Student: The site I want to understand has a tryptophan in one of its loops. The target is a GCN5-related N-acetyltransferase (PatB, malY) from Nitrososphaerota, and the binder is a nanobody.

Target sequence: MKIKQISFLDKDFSNIRDIRKIVFADEMGIPEHELFDKFDQESDHFIFVEQNNVIGSVRIRQVEDCIKLERMAIYEEFRWKNFGYDAISQIINYYKNKSFTKIILDSIYDIRNFYKKCGFVEVGKIFDRVNLPHIRMELSF

Starting nanobody: QLQLVESGGGLVQAGGSMRLSCAASRNIIYYTMGWHRQAPGKQRELVAKIKNDRTTYADSVKGRFTISRDNTKNTVYLQMNSLKVEDTAVYYCAAVFNMIDFSYWGQGTQVTVSS

Predicted structure:
């Protein structure tokens, strides 16, 4: 499995639209107006590719001297194969030498241990977003 | 942290039936729930999974096993009919969060089918 950077304006961004609709809206019940926002145009986007299949995606947004990991999703049929850890590892390595101080994210609370295994630590208190509990997590470079 | 506890295993004669239960410590509506099994000396294999109302089965159990869920009780079931000696294994409940490749596993329950 490898990550591939794509532009918001690339025709292949339709793969990311499909992943977000299937995973966040259809599976998780997140309202469609929450899936896309103005930050999509200015963010880095990555698709996850396994044997010529697009299996997942993530958005990386610069926030001051940090990067924020957002919209992480993997298609159901690829979730039993450790591809999530592989993708996050490649993202961390990609940004490690680019003068950012840390990666931040807001994890759905139930999956915070996935990010802990990737080296993230919890910061602050649980808060609600899209009617799901979340927690801020960080990984320092 | 999601905890999964299997129950209902034991000894059964070939041709018999058995129902396994998996009690989850939290709401399971955002999970794909599944049963896996591991026979002695073999790799763990998927037996059945359920996502919302959609079910998937291994070919070796189609027509004999039925997976179901009760979200109000946070419980998943595996109804096993027409049991064969080759169904003998430790059966594990698993939960994968709908979104990401991260799973929780139970401790397993032994199912032994005698001839």
């Amino acid at each position: 499995m490898k990550i591939k950077q794509i532009s918001f304006l690339d025709k292949d961004f339709s793969n990311i639209r499909d992943i977000r609709k299937i995973v966040f809206a259809d599976e998780m019940g997140i309202p469609e107006h929450e899936l896309f926002d103005k930050f999509d145009q200015e963010s880095d986007h990555f698709i996850f590719v396994e044997q010529n299949n697009v299996i997942g995606s993530v958005r990386i947004r610069q926030v001051e001297d940090c990067i924020k990991l957002e919209r992480m999703a993997i298609y159901e049929e690829f979730r039993w194969k450790n591809f999530g850890y592989d993708a996050i590892s490649q993202i961390i390595n990609y940004y490690k030498n680019k003068s950012f101080t840390k990666i931040i994210l807001d994890s759905i609370y139930d999956i915070r241990n996935f990010y802990k295994k990737c080296g993230f630590v919890e910061v602050g208190k649980i808060f609600d977003r899209v009617n799901l509990p979340h927690i801020r997590m960080e990984l320092s470079f | 942290q999601l905890q999964l506890v299997e129950s209902g295993g034991g000894l059964v004669q070939a041709g018999g039936s058995m129902r396994l239960s998996c009690a989850a410590s939290r709401n399971i509506i955002y999970y794909t729930m599944g049963w896996h099994r591991q026979a002695p000396g073999k790799q763990r294999e998927l037996v059945a999974k359920i996502k919302n109302d959609r079910t998937t089965y291994a070919d070796s159990v189609k027509g004999r096993f039925t997976i179901s869920r009760d979200n109000t009780k946070n419980t998943v079931y595996l109804q096993m009919n027409s049991l064969k000696v080759e169904d003998t294994a430790v059966y594990y409940c698993a939960a994968v969060f709908n979104m990401i490749d991260f799973s929780y596993w139970g401790q397993g329950t032994q199912v032994t089918v005698s001839s």

How should I read the trials?

Tutor: The complexes are modeled and the outcomes are predictions drawn from them, so neither is measured. Each trial makes one change to the baseline, the best design so far, and is compared with it. Residues are numbered sequentially along each chain, without an antibody numbering scheme.

Student: What happens when the nanobody's Ile100, in CDR3, changes to Thr?

Tutor: That is predicted to be damaging. Ile100 nestles among the target's Met72, Ile74, Ile111 and Phe114, and with Thr the model cannot place the binder reliably. A smaller side chain bearing a hydroxyl probably suits this greasy hollow poorly.

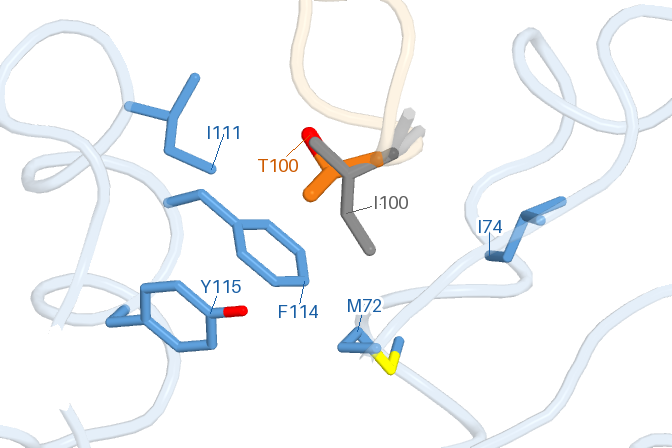
Ile100 to Thr, with the old side chain in gray, the new one in orange, and target residues Met72, Ile74, Ile111, Phe114 and Tyr115 in blue. These views use one predicted model apiece and draw its polar contacts as dashes; the text goes by what most predictions agree on, which may be fewer bonds.

Student: And Phe97 to Val, in the same loop?

Tutor: The variant is less likely to bind, by the model. The ring lies against the target's Met28, Ile108, Asp110 and Ile111. Val gives no dependable structure, but it is presumably too short to span that surface.

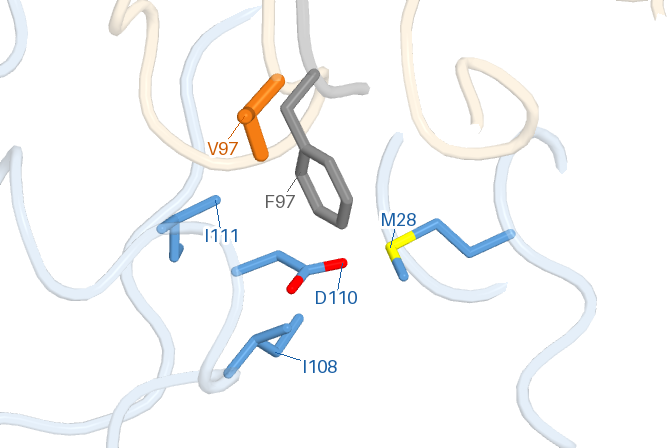
Phe97 to Val, with target residues Met28, Ile108, Asp110 and Ile111.

Student: What about Ser103 to Gln, also in CDR3?

Tutor: It is predicted to be tolerated, with no real difference. Ser only grazes the target's Trp80, whereas the longer Gln rests against it, and the binder's Asp101 gains a hydrogen bond to the Trp80 backbone. Added contact need not mean a better design, and the baseline keeps Ser.

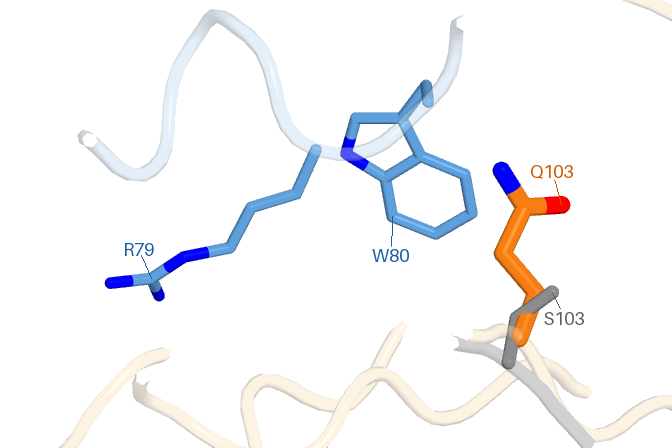
Ser103 to Gln, beside the target's Arg79 and Trp80.

Student: How does Met99 to Leu fare in CDR3?

Tutor: By the model, binding becomes less likely. Met99 touches the target's Val23, Phe24 and Ile108, while its backbone hydrogen-bonds to that of Ile74. Leu leaves the placement uncertain. It is hydrophobic too, so its branched shape may be what fits less well than flexible Met.

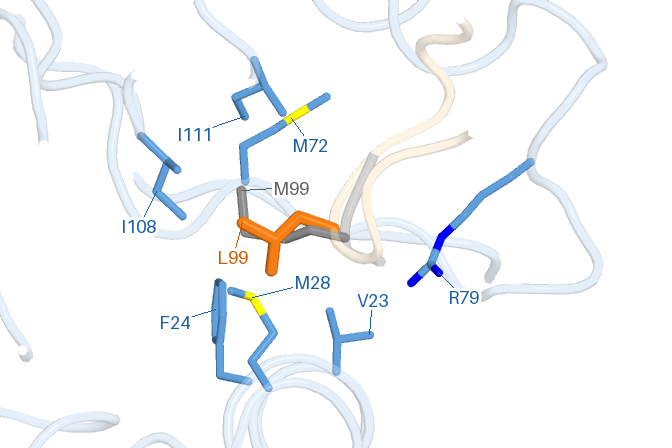
Met99 to Leu, among target residues including Val23, Phe24 and Ile108.

Student: And its neighbor, Asn98 to Asp?

Tutor: A damaging change, the model predicts. Asn98 just brushes the target's Glu27, Met28 and Arg79, and no reliable complex emerges with Asp. Such light contacts explain little, though a negative charge near Glu27 could be unwelcome.

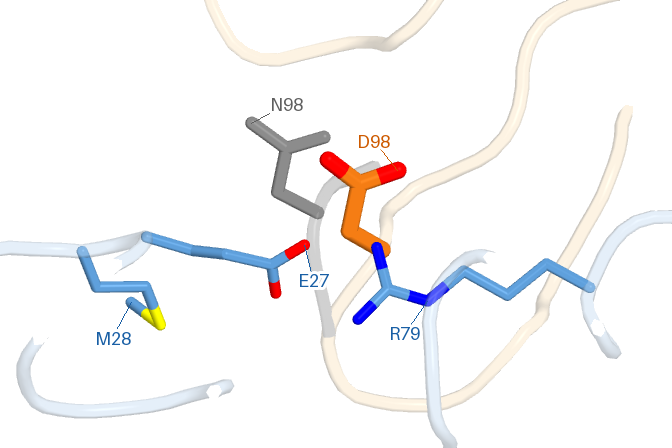
Asn98 to Asp, with the target's Glu27, Met28 and Arg79.

Student: Over in CDR2, what does Lys51 to Leu do?

Tutor: It is predicted to be strongly advantageous, and Leu51 enters the baseline. Lys lies against the target's Glu27 and Glu76 and forms a salt bridge with Glu27, but it also sits near the positive Arg79. Leu keeps contact with both glutamates without carrying a charge. The salt bridge may be worth less than the cost of that repulsion and of stripping water from Lys.

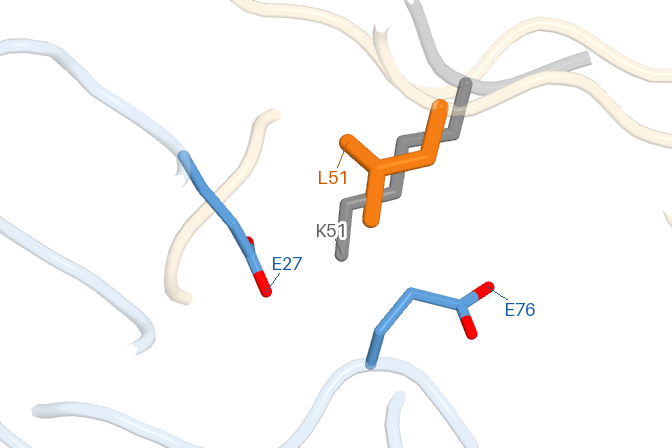
Lys51 to Leu, beside the target's Glu27 and Glu76.

Student: What comes of Val96 to Asp, in CDR3?

Tutor: The model finds this variant far less likely to bind. Val96 leans on the target's Arg79 and Trp80, and with Asp the binder has no settled position. An acid beside arginine might look attractive, but covering the tryptophan probably calls for a nonpolar group.

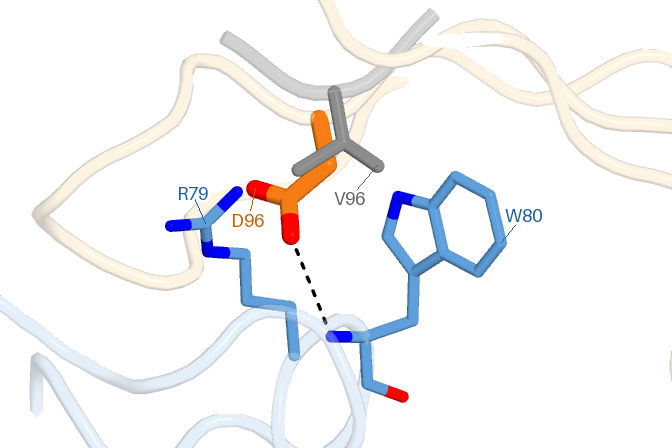
Val96 to Asp, with target residues Arg79 and Trp80.

Student: And Phe102 to Lys, further along the loop?

Tutor: That is predicted to be severely damaging. Phe102 rests on Asn113 and Phe114 in a target helix. The Lys variant cannot be placed with confidence, plausibly because a flexible, charged chain is a poor substitute for an aromatic face.

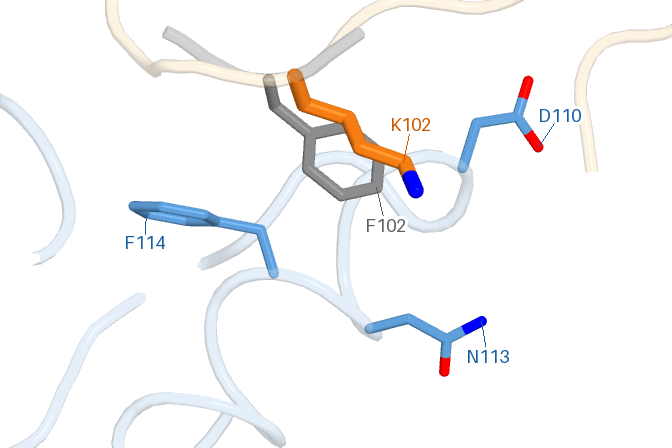
Phe102 to Lys, near the target's Asp110, Asn113 and Phe114.

Student: What about Tyr31 to Trp, in CDR1?

Tutor: This makes binding more likely, by the model, so Trp31 joins Leu51 in the baseline. Tyr hydrogen-bonds to the target's Asp110, while Trp has no lasting contact with the target. Elsewhere, the binder's Phe102 gains contact with target Ile111, its Met99 loses contact with target Met28, and its Tyr104 loses a hydrogen bond to the Asp110 backbone. These shifts do not clearly explain the gain, which may be an indirect effect on how CDR3 sits.

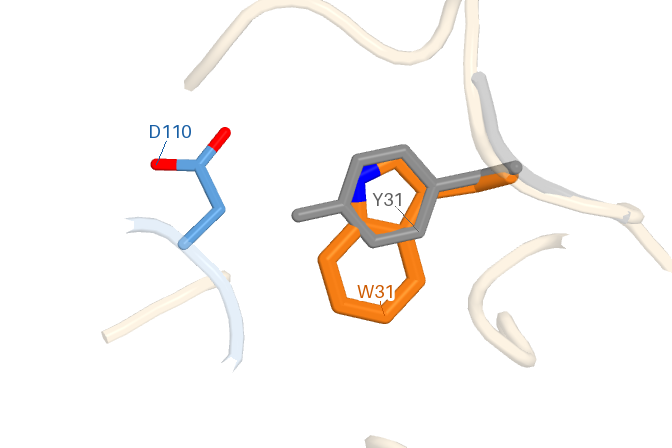
Tyr31 to Trp, with the target's Asp110.

Student: How does Asn52 to Leu turn out in CDR2?

Tutor: The prediction is that it is highly damaging. Asn52 hydrogen-bonds to the target backbone at Asp26 and Glu27. A Leu side chain cannot make those bonds, which may be why no trustworthy arrangement appears.

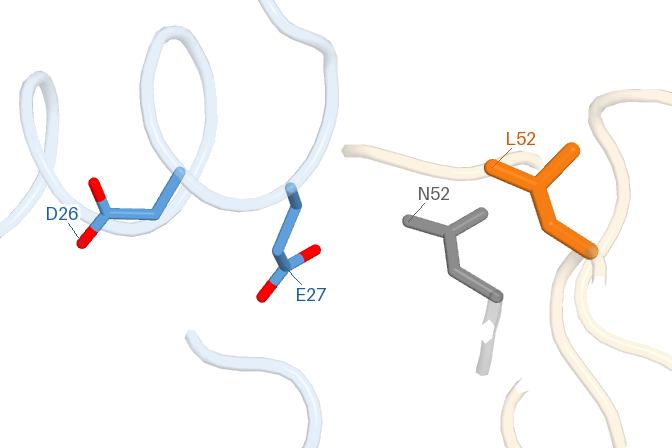
Asn52 to Leu, beside target residues Asp26 and Glu27.

Student: Suppose Leu51 changes back to Lys, now that Trp31 is present?

Tutor: The design becomes less likely to bind, by the model, and Leu stays. Lys still touches the target's Glu27 and Glu76 and now forms salt bridges with both. However, the binder's Lys49 no longer lies against Glu76, and its Asn52 loses the hydrogen bond to the Glu27 backbone. Pairing charges here seems to come at the neighbors' expense.

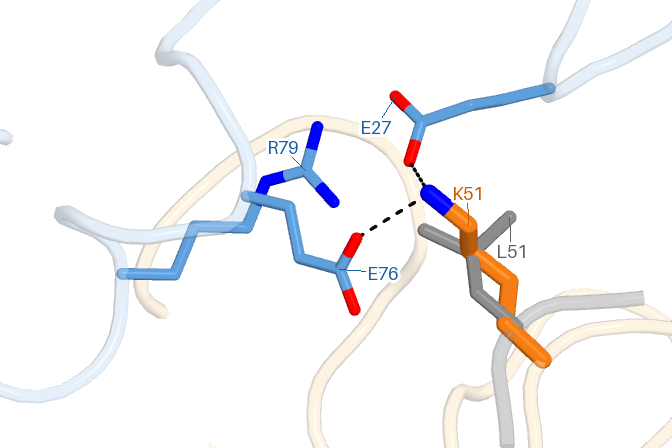
Leu51 to Lys, with the target's Glu27, Glu76 and Arg79.

Student: What does Phe97 to Leu do in CDR3?

Tutor: It is predicted to be very damaging. In this baseline the ring meets the target's Met28, Ile108 and Ile111, and Leu yields no reliable placement. Together with the Val result, this suggests that the patch needs the ring's breadth as well as its hydrophobicity.

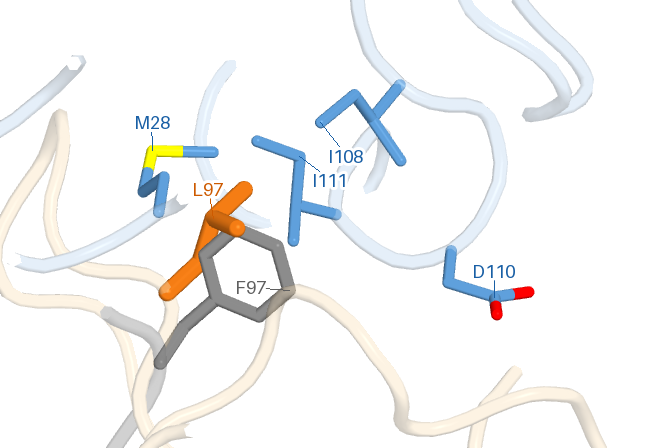
Phe97 to Leu, among the target's Met28, Ile108, Asp110 and Ile111.

Student: And Asn52 to Asp, in CDR2?

Tutor: Binding is much less likely, by the model. Asn bonds to the backbone of the target's Asp26 and Glu27, whereas Asp leaves the complex unresolved. Asp has nearly the same shape but, like Leu, lacks a side-chain hydrogen-bond donor, so donation is probably what matters. It also brings a negative charge toward acidic residues.

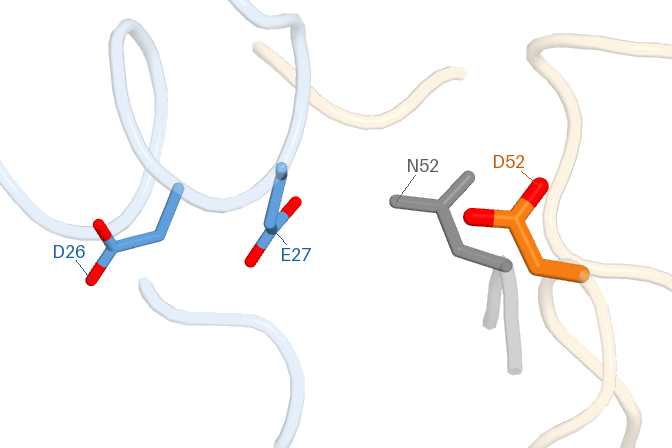
Asn52 to Asp, with the target's Asp26 and Glu27.

Student: Next door, what about Leu51 to His?

Tutor: The model predicts a strongly damaging effect. His keeps contact with the target's Glu27 and Glu76 and adds a hydrogen bond to Glu27, but the binder's Lys49 again stops resting against Glu76. Both His and Lys offer polar bonds yet trail Leu, suggesting that a nonpolar fit along the glutamates counts for more.

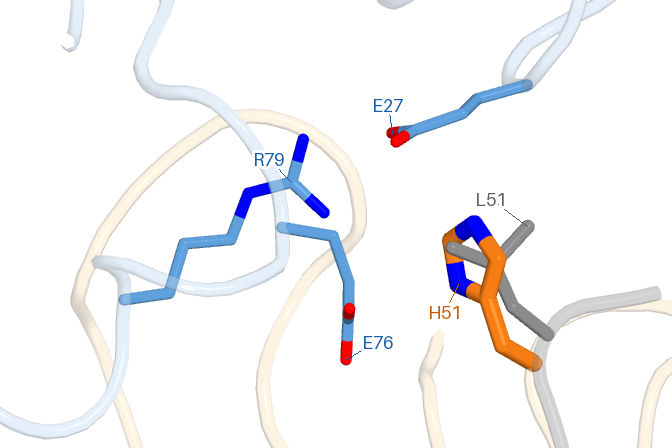
Leu51 to His, near target residues Glu27, Glu76 and Arg79.

Student: What follows from Asp101 to Ala, in CDR3?

Tutor: That variant is far less likely to bind, by the model. Asp101 sits against the target's Arg79 and Asn82 and hydrogen-bonds to the backbone of Asn82, Phe83 and Gly84, where a helix begins. Exposed backbone NH groups at a helix start suit a carboxylate. Ala cannot accept their bonds, which likely explains why its placement is uncertain.

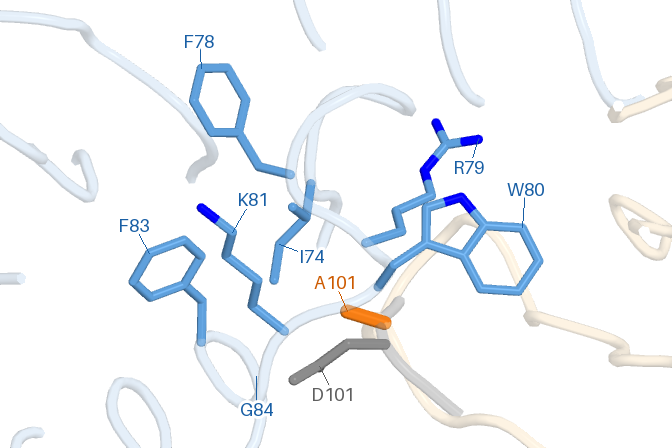
Asp101 to Ala, with target residues including Arg79, Lys81, Phe83 and Gly84.

Student: And Met99 to Trp, in that loop?

Tutor: It is predicted to be heavily damaging. Met fits against the target's Val23, Phe24 and Ile108, with its backbone bonded to Ile74, while Trp gives no dependable complex. Since both branched Leu and bulky Trp fall short, the space appears to favor a slender, flexible chain.

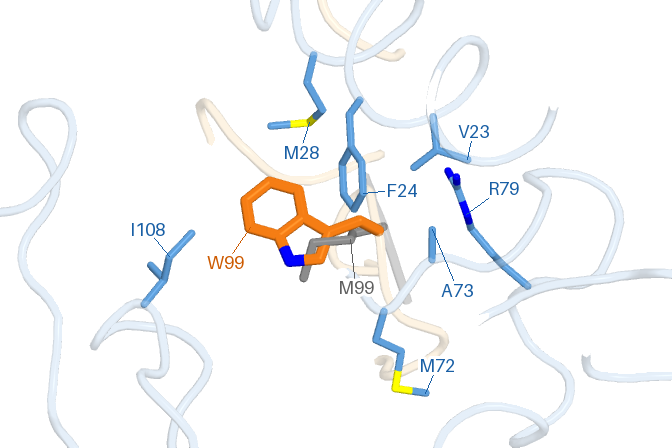
Met99 to Trp, among target residues including Val23, Phe24, Met72 and Ile108.

Student: How does Asn98 to Ile fare beside it?

Tutor: By the model, it is less likely to bind. In this baseline Asn touches the target's Met28, and Ile reaches Glu27 as well. The binder's Met99 gains contact with Met28, and its Asp101 with target Phe83, but its Leu51 loses target Glu76 and its Phe97 loses Met28. Ile may unsettle its neighbors, and with Asp also unfavorable, a neutral polar residue seems to suit this spot.

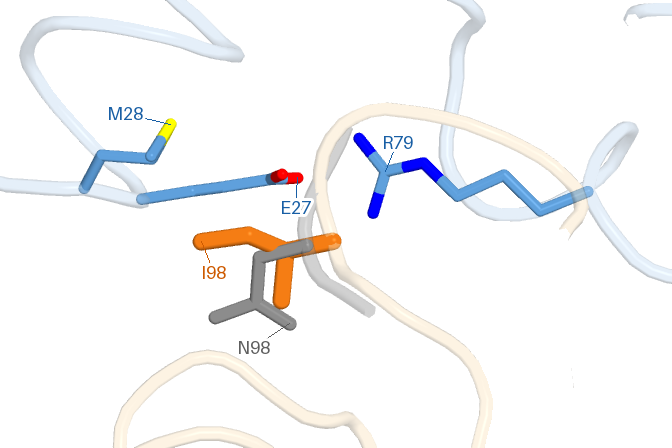
Asn98 to Ile, beside the target's Glu27, Met28 and Arg79.

Student: What about Ala94 to Leu, at the base of CDR3?

Tutor: That is predicted to be advantageous, and Leu94 is carried into the baseline. Both residues contact the target's Trp80, although with Leu the binder's framework Trp105 no longer does. The larger side chain probably covers the target's ring more fully, taking over from Trp105.

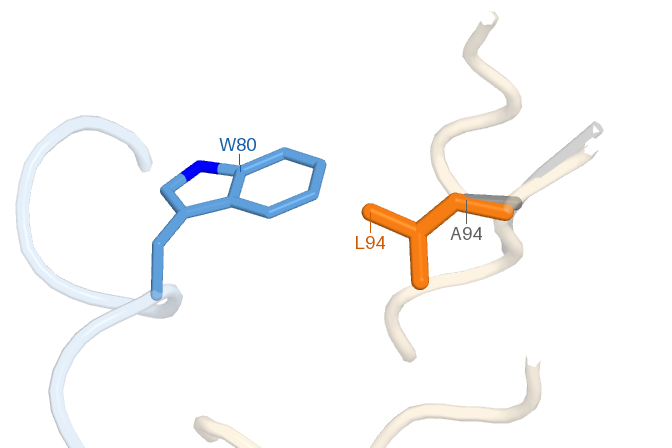
Ala94 to Leu, with the target's Trp80.

Student: Which design is best overall?

Tutor: The one combining Tyr31 to Trp, Lys51 to Leu and Ala94 to Leu. By the model it is far more likely to bind than the start, though confidence in its interface is only moderate.

Final nanobody: QLQLVESGGGLVQAGGSMRLSCAASRNIIYWTMGWHRQAPGKQRELVAKILNDRTTYADSVKGRFTISRDNTKNTVYLQMNSLKVEDTAVYYCLAVFNMIDFSYWGQGTQVTVSS

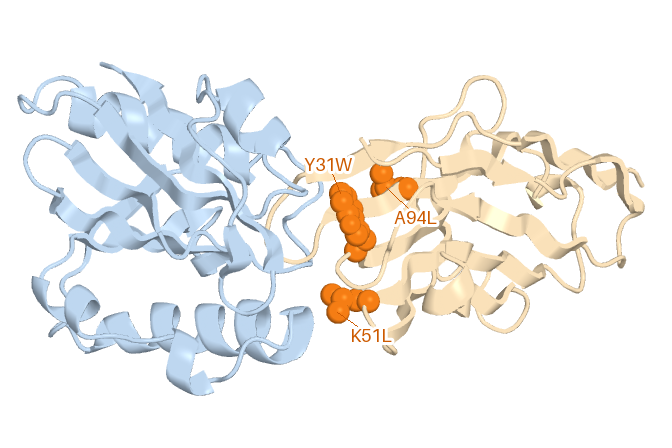
The whole final complex, with the target in pale blue, the binder in pale orange, and the side chains that differ from the start as orange spheres.

Student: So what does this target want from a binder?

Tutor: The predictions favor a largely hydrophobic CDR3 with specific shapes: aromatic rings at 97 and 102, slender Met at 99, and Ile at 100 against the target's Met72 and Phe114. Around the target's Trp80, they favor the binder's nonpolar Leu94 and Val96.

The favored polar anchors grip the target's backbone, with Asp101 at the helix start and Asn52 at Glu27. Neutral Asn is preferred at binder position 98, Leu at 51 despite the nearby glutamates, and Trp at 31 for reasons the contacts leave open.

The predictions argue against shrinking Phe97 or Ile100, reshaping Met99, replacing either backbone anchor, or putting a charge in place of Leu51, Val96, Asn98 or Phe102, even where an opposite charge on the target looks inviting.